Target, a NUDIX hydrolase from an Oscillospiraceae bacterium: MPFYEQKTAGKKVFSGKVFDVHVDEVVQSDGRNTVREVVEHCGGVCIAAVDDEENIYFVKQYRYAAGKELLELPAGKLGKGEQPEAAALRELKEETGVVSSNIYFLGKFLPTPGYSSEIIYLYYAKIASVGEQSLDEGELLACEKMNINDAVRMAVNGKIEDGKTIALLLMVDGLRKMRQKDEK

Starting design, a helical minibinder of 68 residues: MSIYEEFRDVLRRSEGLDQASRFQRLAEFQNASPLSPSEMRELFSAFGLSDREFDAFLDFYLDELFRN

Predicted starting complex, target first:
């Protein structure tokens, strides 16, 4: 039998601009009752955009909750009713000016499933052209480009701390190396 | 419409196309849904497509992704 928990009662205790918080009563699959504190979040996308010279686009921005500037792959929240593929193309262009020729879904990343509903959809993107950034009002971020092997080395050496960025870099590197071995 | 019904429609609309053209339609479906490779494998299995056919599709998908 799979494990499950079924909501029996619940209360939204916070309604914010970015997320809501619920405190739910649940019954577990073995019949026990417990309480779950859940952060409800609309989810987002994260994009590994790689050019023909094996360079990958990064952004650098201040993350208030972490209290510091982080180096991250381009990312953003899903809009209301927006499909993940459309959000990925939009966020990539807005943050880096990159227009993608082809985009590929690689999988889901759950940043903190212990208490958050957030799902980040991970994409690989090929580049068609590069234009100007079109940042949202109040957004401050810088765009950088580096060789993907250097980026992966940074992730392995602990110089990248953003979880979705580490995950996506290592996924892309793993897929590249698997394909290279199969081609021999 | 369920993901199974959508997949069935893609298979029907791509009937008679060569393999590369059919795989392109399936890749577009995978990305738009979106579906992981493991979820696509489950759909192939549910519609009686062999593991060999899925492996060929996955090779196509990865080739398109990393082709310069």
């Amino acid at each position: 039998m799979p494990f499950y928990e079924q909501k029996t009662a619940g209360k939204k205790v916070f309604s914010g601009k970015v997320f809501d918080v619920h405190v739910d009563e649940v019954v577990q699959s073995d019949g026990r009752n417990t309480v779950r504190e859940v952060v409800e979040h609309c989810g987002g996308v994260c994009i590994a955009a790689v050019d023909d010279e094996e360079n990958i686009y990064f952004v650098k921005q201040y993350r208030y909750a972490a209290g510091k500037e982080l180096l991250e792959l381009p990312a953003g929240k899903l809009g209301k009713g927006e499909q993940p593929e459309a959000a990925a193309l939009r966020e990539l262009k807005e943050e880096t000016g990159v227009v993608s020729s082809n985009i590929y879904f690689l999988g889901k990343f759950l940043p903190t499933p212990g208490y958050s509903s957030e799902i980040i959809y991970l994409y690989y993107a090929k580049i068609a052209s590069v234009g100007e950034q079109s940042l949202d009002e109040g957004e401050l971020l810088a765009c950088e480009k580096m060789n993907i092997n250097d980026a992966v080395r940074m992730a392995v050496n602990g110089k990248i701390e953003d979880g979705k960025t580490i995950a996506l870099l290592l996924m892309v590197d793993g897929l590249r190396k698997m394909r290279q071995k199969d081609e021999k | 419409m369920s993901i199974y019904e959508e997949f069935r429609d893609v298979l029907r609309r791509s009937e008679g196309l060569d393999q590369a053209s059919r795989f392109q339609r399936l890749a577009e479906f995978q990305n738009a849904s979106p579906l992981s490779p493991s979820e696509m494998r489950e759909l192939f299995s549910a519609f009686g497509l062999s593991d060999r056919e899925f492996d060929a599709f996955l090779d196509f998908y990865l080739d398109e992704l990393f082709r310069n």

The site on the target has a strand portion and a helical portion. The strands supply I103 to G107, Y121, Y123, Y124 and K126. The helices supply P84 and E85, along with V172, L175, R176, M178, R179 and D182, while D52 and E183 lie in loops. The surface thus mixes aromatic and aliphatic side chains with charged groups and exposed backbone.

The starting binder meets it through N31 in helix 2, P34 in the following loop, and a stretch from Y61 to R67 that covers the end of helix 4 and the start of the tail. Each step makes one substitution in the reference, the best design up to that point. All structures and binding effects described here are computed, and however reasonable they look, none has been measured.

## Step 1: R67G

R67, in the binder's tail, makes a backbone hydrogen bond to the target's K126, and its positive charge lies near that of the lysine. With glycine in its place, predicted binding is essentially unchanged, and the starting design remains the reference.

G67 keeps the hydrogen bond, which needs no side chain. Elsewhere, the binder's L62 gains contact with target R179, and its F66 with target V172. Neither these additions nor the removal of a like charge brings a net benefit, which suggests that the arginine side chain matters little.

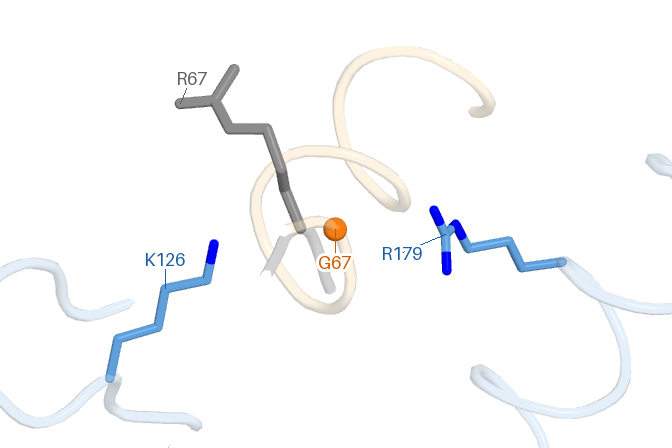
R67G with target residues K126 and R179; in the close-ups the old side chain is gray, the new one orange and the target's residues blue. Each close-up shows one of several predicted models, with close polar atoms joined by dashes; the text goes by what most predictions agree on, which may be fewer bonds.

## Step 2: E64Q

E64, in helix 4, rests against the target's Y104 and forms backbone hydrogen bonds with Y104 and K126. Exchanging its acid for an amide leaves predicted affinity about where it was, so the substitution is not kept.

The variant's placement is too uncertain for Q64 to be assigned contacts. The result hints that the negative charge is dispensable, but offers no structural explanation.

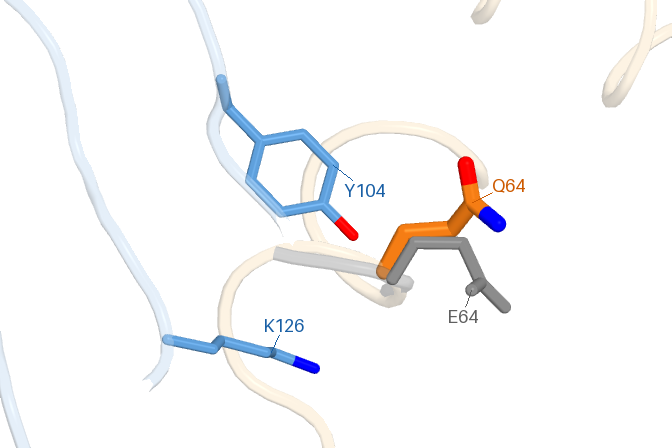
E64Q with target residues Y104 and K126.

## Step 3: P34L

P34 sits in the loop after helix 2, against the target's P84, F105 and Y121. Leucine here is predicted to strengthen binding, and the variant becomes the reference.

L34 has the same partners, and its longer, more flexible side chain probably fills the space among these rings better. There are changes farther away too: binder L62 reaches target M178, and binder F66 gains a backbone hydrogen bond with target R179, while binder N31 loses its bond to the backbone of target I103. Some of the benefit may therefore come from a small adjustment of the whole interface.

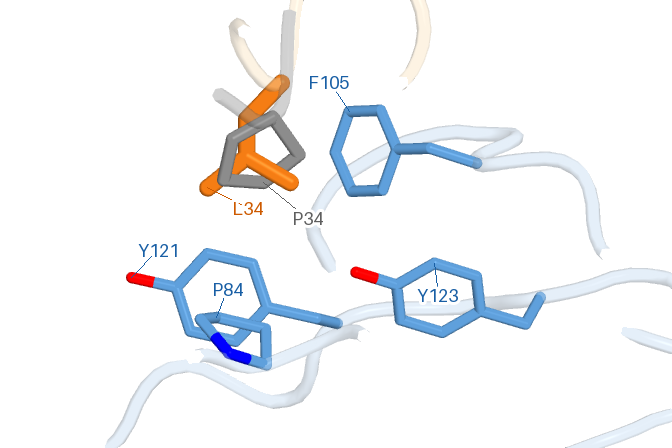
P34L with target residues P84, F105, Y121 and Y123.

## Step 4: L62P

In the reference, L62 of helix 4 lies against the target's L175, M178 and R179. The proline variant is a far poorer predicted binder and is discarded.

No reliable bound arrangement emerges for it. Proline cannot match the nonpolar reach of leucine, and it lacks the backbone NH that a helix uses for hydrogen bonding. Lost packing and a distorted helix are both plausible causes.

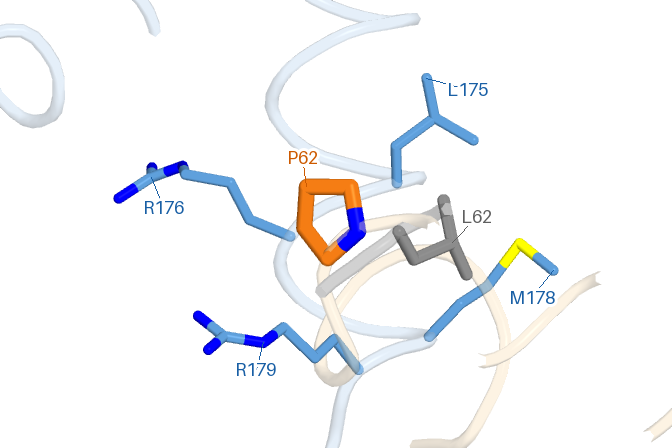
L62P, with the variant laid onto the earlier design's pose and target residues L175, R176, M178 and R179 drawn.

## Step 5: Y61H

Y61, also in helix 4, leans on the target's Y104 and hydrogen-bonds to the backbone of F105. Predicted affinity decreases when it becomes histidine, and tyrosine is retained.

H61 only grazes Y104, and the bond to F105 is gone. Binder N31 recovers its bond to target I103, without making up the difference. A smaller, more polar ring probably buries too little nonpolar surface at this position.

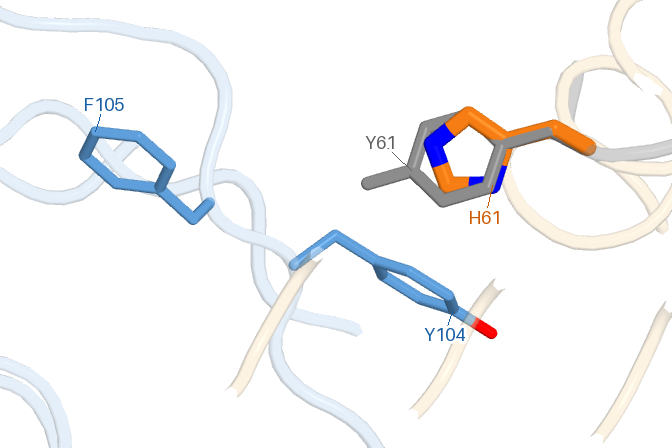
Y61H with target residues Y104 and F105.

## Step 6: L65E

The binder's L65, in helix 4, contacts the target's Y104 and Y124. After its replacement by glutamate, predicted binding is about the same, and the reference stands.

The structure does change. E65 has no lasting partner, and the binder settles in a different position. Its A27 now meets target Y104, its Q30 bonds to the backbone of target F105, and its N31 moves from target Y104 to E85. Binder Y61 loses its bond to target F105, and binder L62 loses target M178. The new contacts around helix 2 may offset the losses along helix 4, so a neutral outcome need not mean an undisturbed interface.

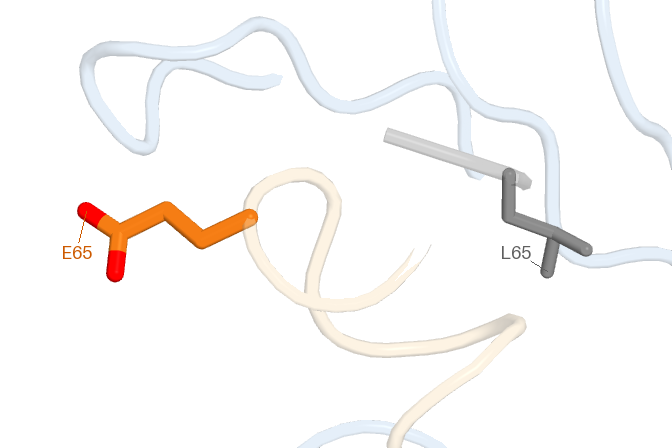
L65E, with the old binder laid onto the new pose and no target residue near enough to draw.

## Step 7: F66V

F66, at the end of helix 4, is surrounded by the target's Y124, V172, L175, R176 and R179, and shares a backbone hydrogen bond with R179. Valine is predicted to impair binding and is not carried forward.

V66 keeps only a faint contact with R179, and the binder repositions. Its A27, Q30 and N31 gain contacts with target Y104, F105 and I103, respectively. Lost are the links from binder Y61 to target F105, from L62 to M178 and from E64 to K126. Valine is nonpolar but apparently too short for a pocket that accommodates a phenyl ring.

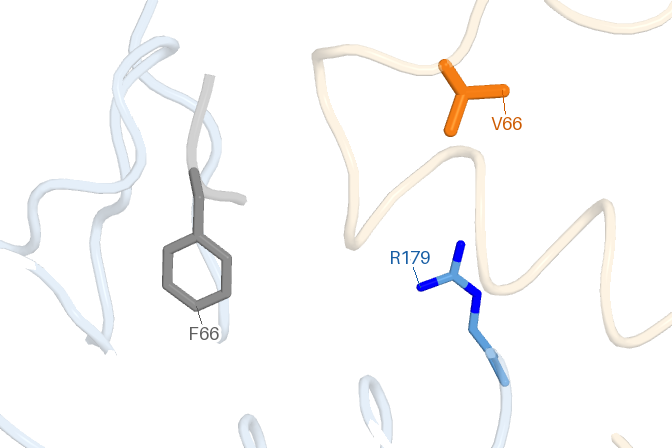
F66V, with the old binder laid onto the new pose and target residue R179 drawn.

## Step 8: S36N

S36 lies in the same binder loop as L34 and makes no consistent contact with the target. With asparagine, predicted affinity increases, and the new reference carries P34L/S36N.

N36 brushes the target's F105 and L106. Such light contact does not readily explain the gain. Asparagine may favor a useful loop conformation, but that is conjecture.

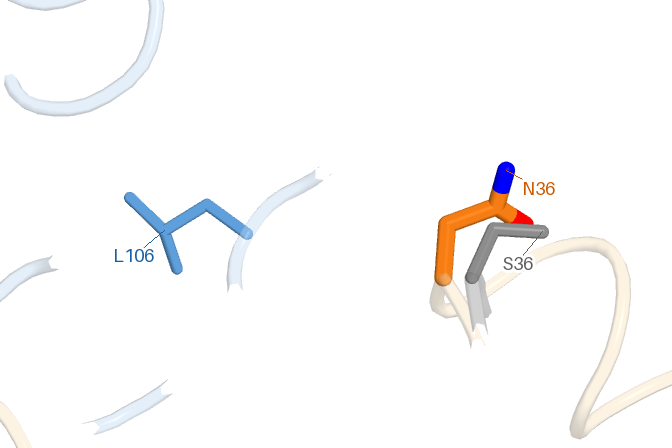
S36N with target residue L106.

## Step 9: E6Q

E6 belongs to the binder's helix 1 and has no regular partner on the target. Glutamine makes no appreciable difference to predicted binding and is not adopted.

Q6 likewise stays clear of the target. A charge outside the interface would be expected to have little influence.

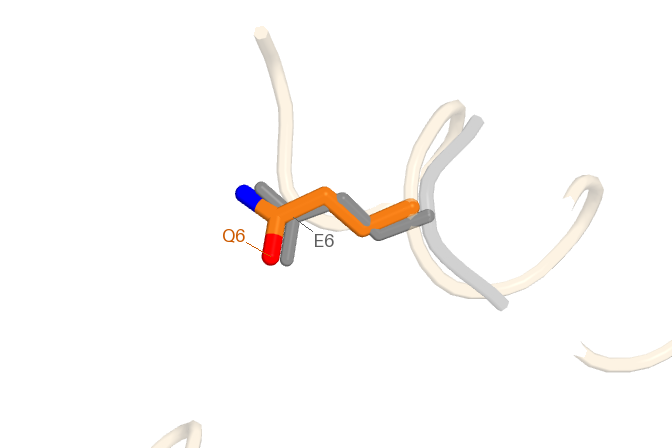
E6Q, with no target residue close enough to be drawn.

## Step 10: F47E

F47, in the binder's helix 3, does not engage the target in any sustained way. The glutamate variant is about as good a predicted binder as the reference, which stays in place.

E47 finds no partner either, although binder Y61 loses its contact with target Y104. That loss seems to cost little. Replacing an aromatic residue with an acid could still affect the binder's folding stability, a question this comparison does not settle.

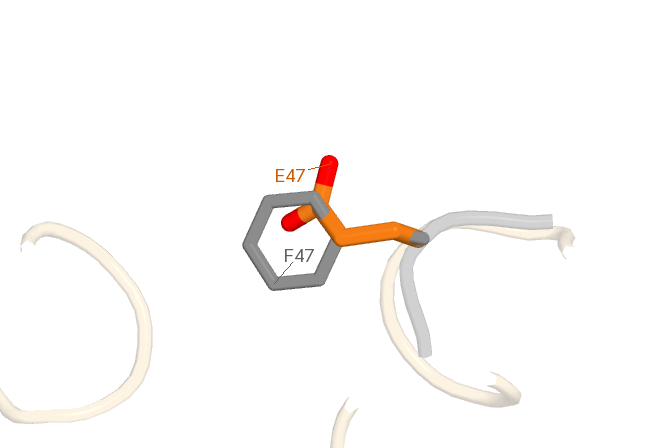
F47E, with no target residue within drawing range.

## Step 11: N68S

N68, the binder's terminal residue, makes glancing contact with the target's D52. Serine leaves predicted affinity virtually unaltered, and asparagine is kept.

S68 touches D52 just as lightly. Chain ends are often mobile, which may explain why these small polar residues are interchangeable.

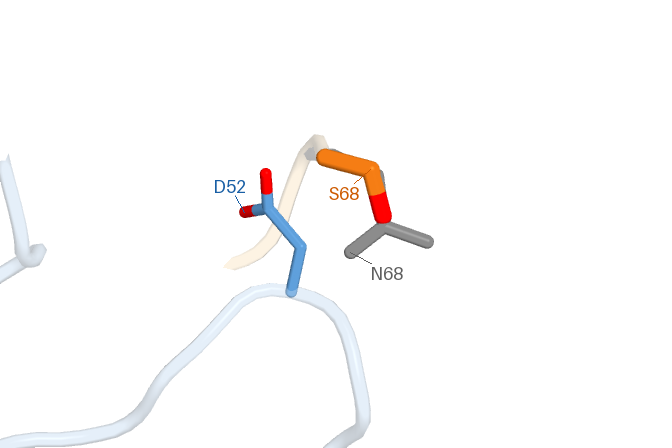
N68S with target residue D52.

## Step 12: L62K

This substitution puts lysine in place of the binder leucine that contacts target L175, M178 and R179. Predicted binding is sharply reduced, and the reference keeps L62.

K62 still meets L175 and forms a salt bridge with the target's D182, but gives up M178 and R179. An exposed ion pair competes with water and is probably a poor exchange for that packing, especially with the positive R179 nearby. Lysine is comfortable in helices, so this result and L62P together point to a need for leucine's nonpolar bulk.

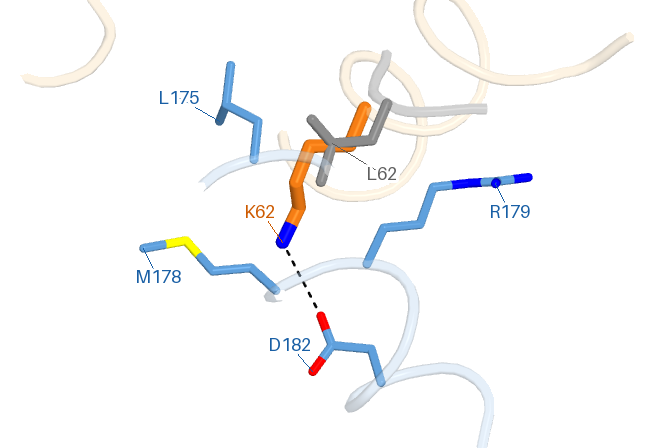
L62K with target residues L175, M178, R179 and D182.

## Step 13: D63Q

D63, in helix 4, forms a salt bridge with the target's R179 while lying near the similarly charged E183. Glutamine is predicted to weaken binding and is set aside.

Q63 makes only marginal contact with R179, and binder L65 picks up target L106. The attraction to the arginine appears to be worth more than any relief from repulsion by E183.

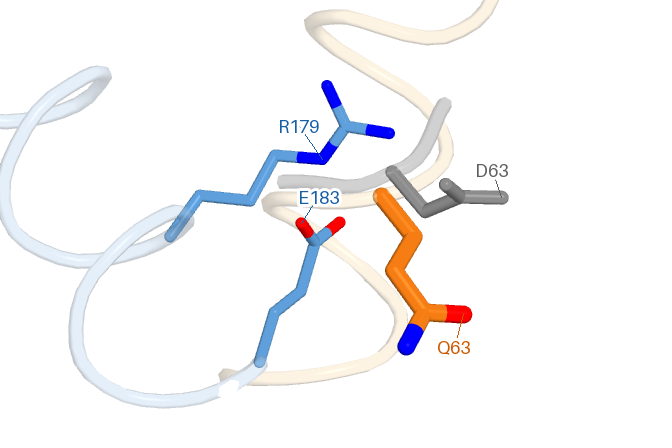
D63Q with target residues R179 and E183.

## Step 14: D63A

The same binder aspartate, paired with target R179 and close to E183, is now changed to alanine. This variant is a poorer predicted binder, so D63 stays.

A63 scarcely reaches R179. A long polar side chain and a small, helix-favoring one have both fallen short, and their common feature is the missing negative charge. The salt bridge is the likeliest reason to prefer aspartate.

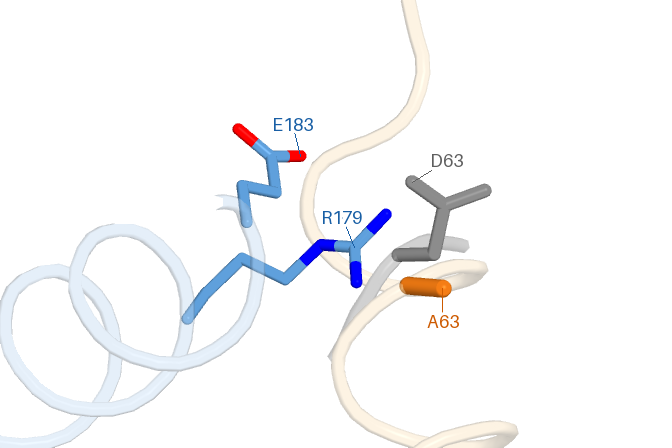
D63A with target residues R179 and E183.

## Step 15: N31V

N31, in helix 2, touches the target's Y104 and hydrogen-bonds to the backbone of F105. With valine, predicted affinity decreases steeply, and the substitution is dropped.

The modelled complex is too uncertain to show what V31 touches. Its side chain cannot form hydrogen bonds, so it would leave the target's backbone without a polar partner, and its branching near the main chain suits a helix poorly. Either could contribute.

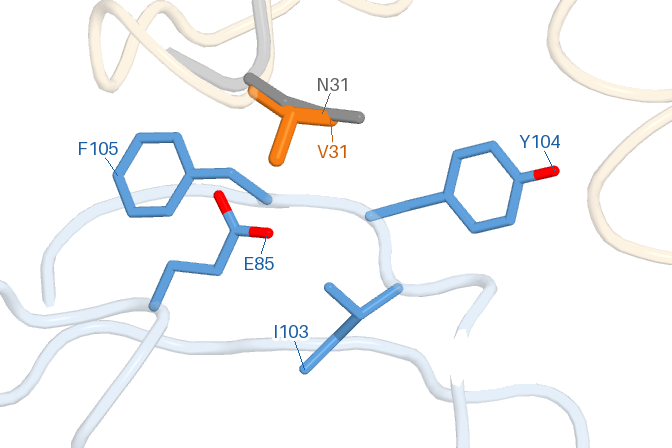
N31V with target residues E85, I103, Y104 and F105.

## Step 16: Y61W

Here the binder's Y61, which contacts target Y104 and bonds to the backbone of F105, becomes tryptophan. The substitution is predicted to improve binding greatly, and it joins P34L/S36N in the reference.

W61 trades the tyrosine's partners for the target's L106 and L175, spanning the strand and helical portions of the site. Since the hydrogen bond disappears here as well as in Y61H, it is evidently not essential. Ring size and nonpolar burial better account for the predicted order of histidine, then tyrosine, then tryptophan.

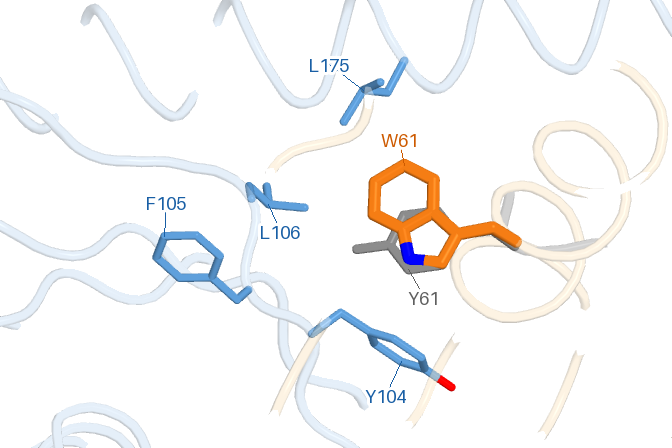
Y61W with target residues Y104, F105, L106 and L175.

## Step 17: L65P

Proline replaces the binder's L65, which lies against target Y104 and Y124. The result is a much poorer predicted binder, and the reference is unchanged.

P65 only skims the target's N102 and K126, and the binder is displaced. Its A27, Q30 and N31 gain contacts with target Y104, F105 and E85, respectively, but its W61 loses target L175 and its L62 loses M178 and R179. Glutamate also gave up leucine's contacts, at little predicted cost, so proline's disruption of helix 4 is the more likely cause. The comparison is imperfect because L65E was made before N36 and W61 were present.

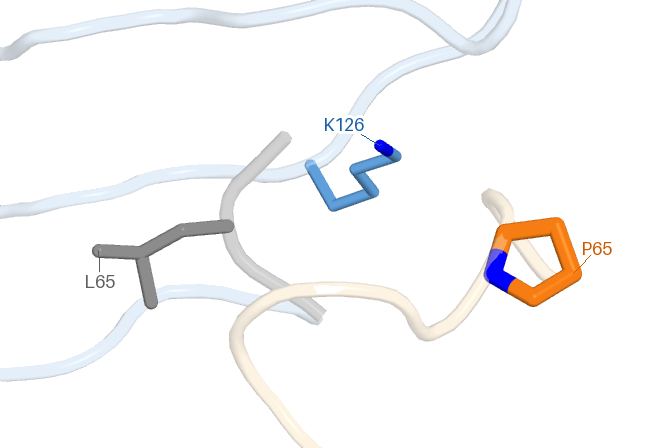
L65P, with the old binder laid onto the new pose and target residue K126 drawn.

## The resulting design

The best design carries P34L/S36N/Y61W. It is a far better predicted binder than the starting design, and its interface is modelled with confidence.

Final sequence: MSIYEEFRDVLRRSEGLDQASRFQRLAEFQNASLLNPSEMRELFSAFGLSDREFDAFLDFWLDELFRN

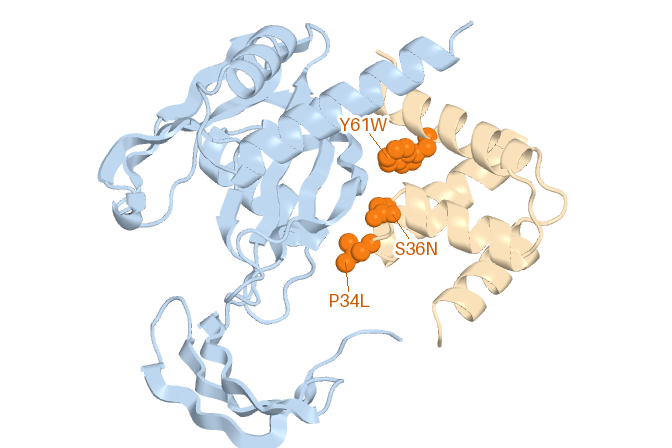
The whole final complex, with the target in pale blue, the binder in pale orange and the side chains that differ from the start as orange spheres.

## What the target asks of a binder

The predictions favor large nonpolar side chains on an intact helix 4. Binder position 61 does best with tryptophan, reaching target L106 and L175. Position 62 prefers leucine against target L175, M178 and R179, and position 66 prefers phenylalanine among target Y124, V172, L175, R176 and R179. In the loop after helix 2, leucine at 34 suits the target's P84, F105 and Y121.

The favored polar residues are few. Binder N31 bonds to the target backbone at I103 and F105 in the final design, and binder D63 pairs with target R179. Asparagine is also preferred at 36, for unclear reasons. The substitutions tried at binder positions 6, 47, 64, 67 and 68 have little predicted effect, and 65 accepts glutamate at the price of a different binding arrangement.

The predictions argue against proline at 62 or 65, smaller side chains at 61 or 66, valine at 31 and loss of the charge at 63. They also disfavor giving up the nonpolar packing at 62 for a salt bridge to the target's D182.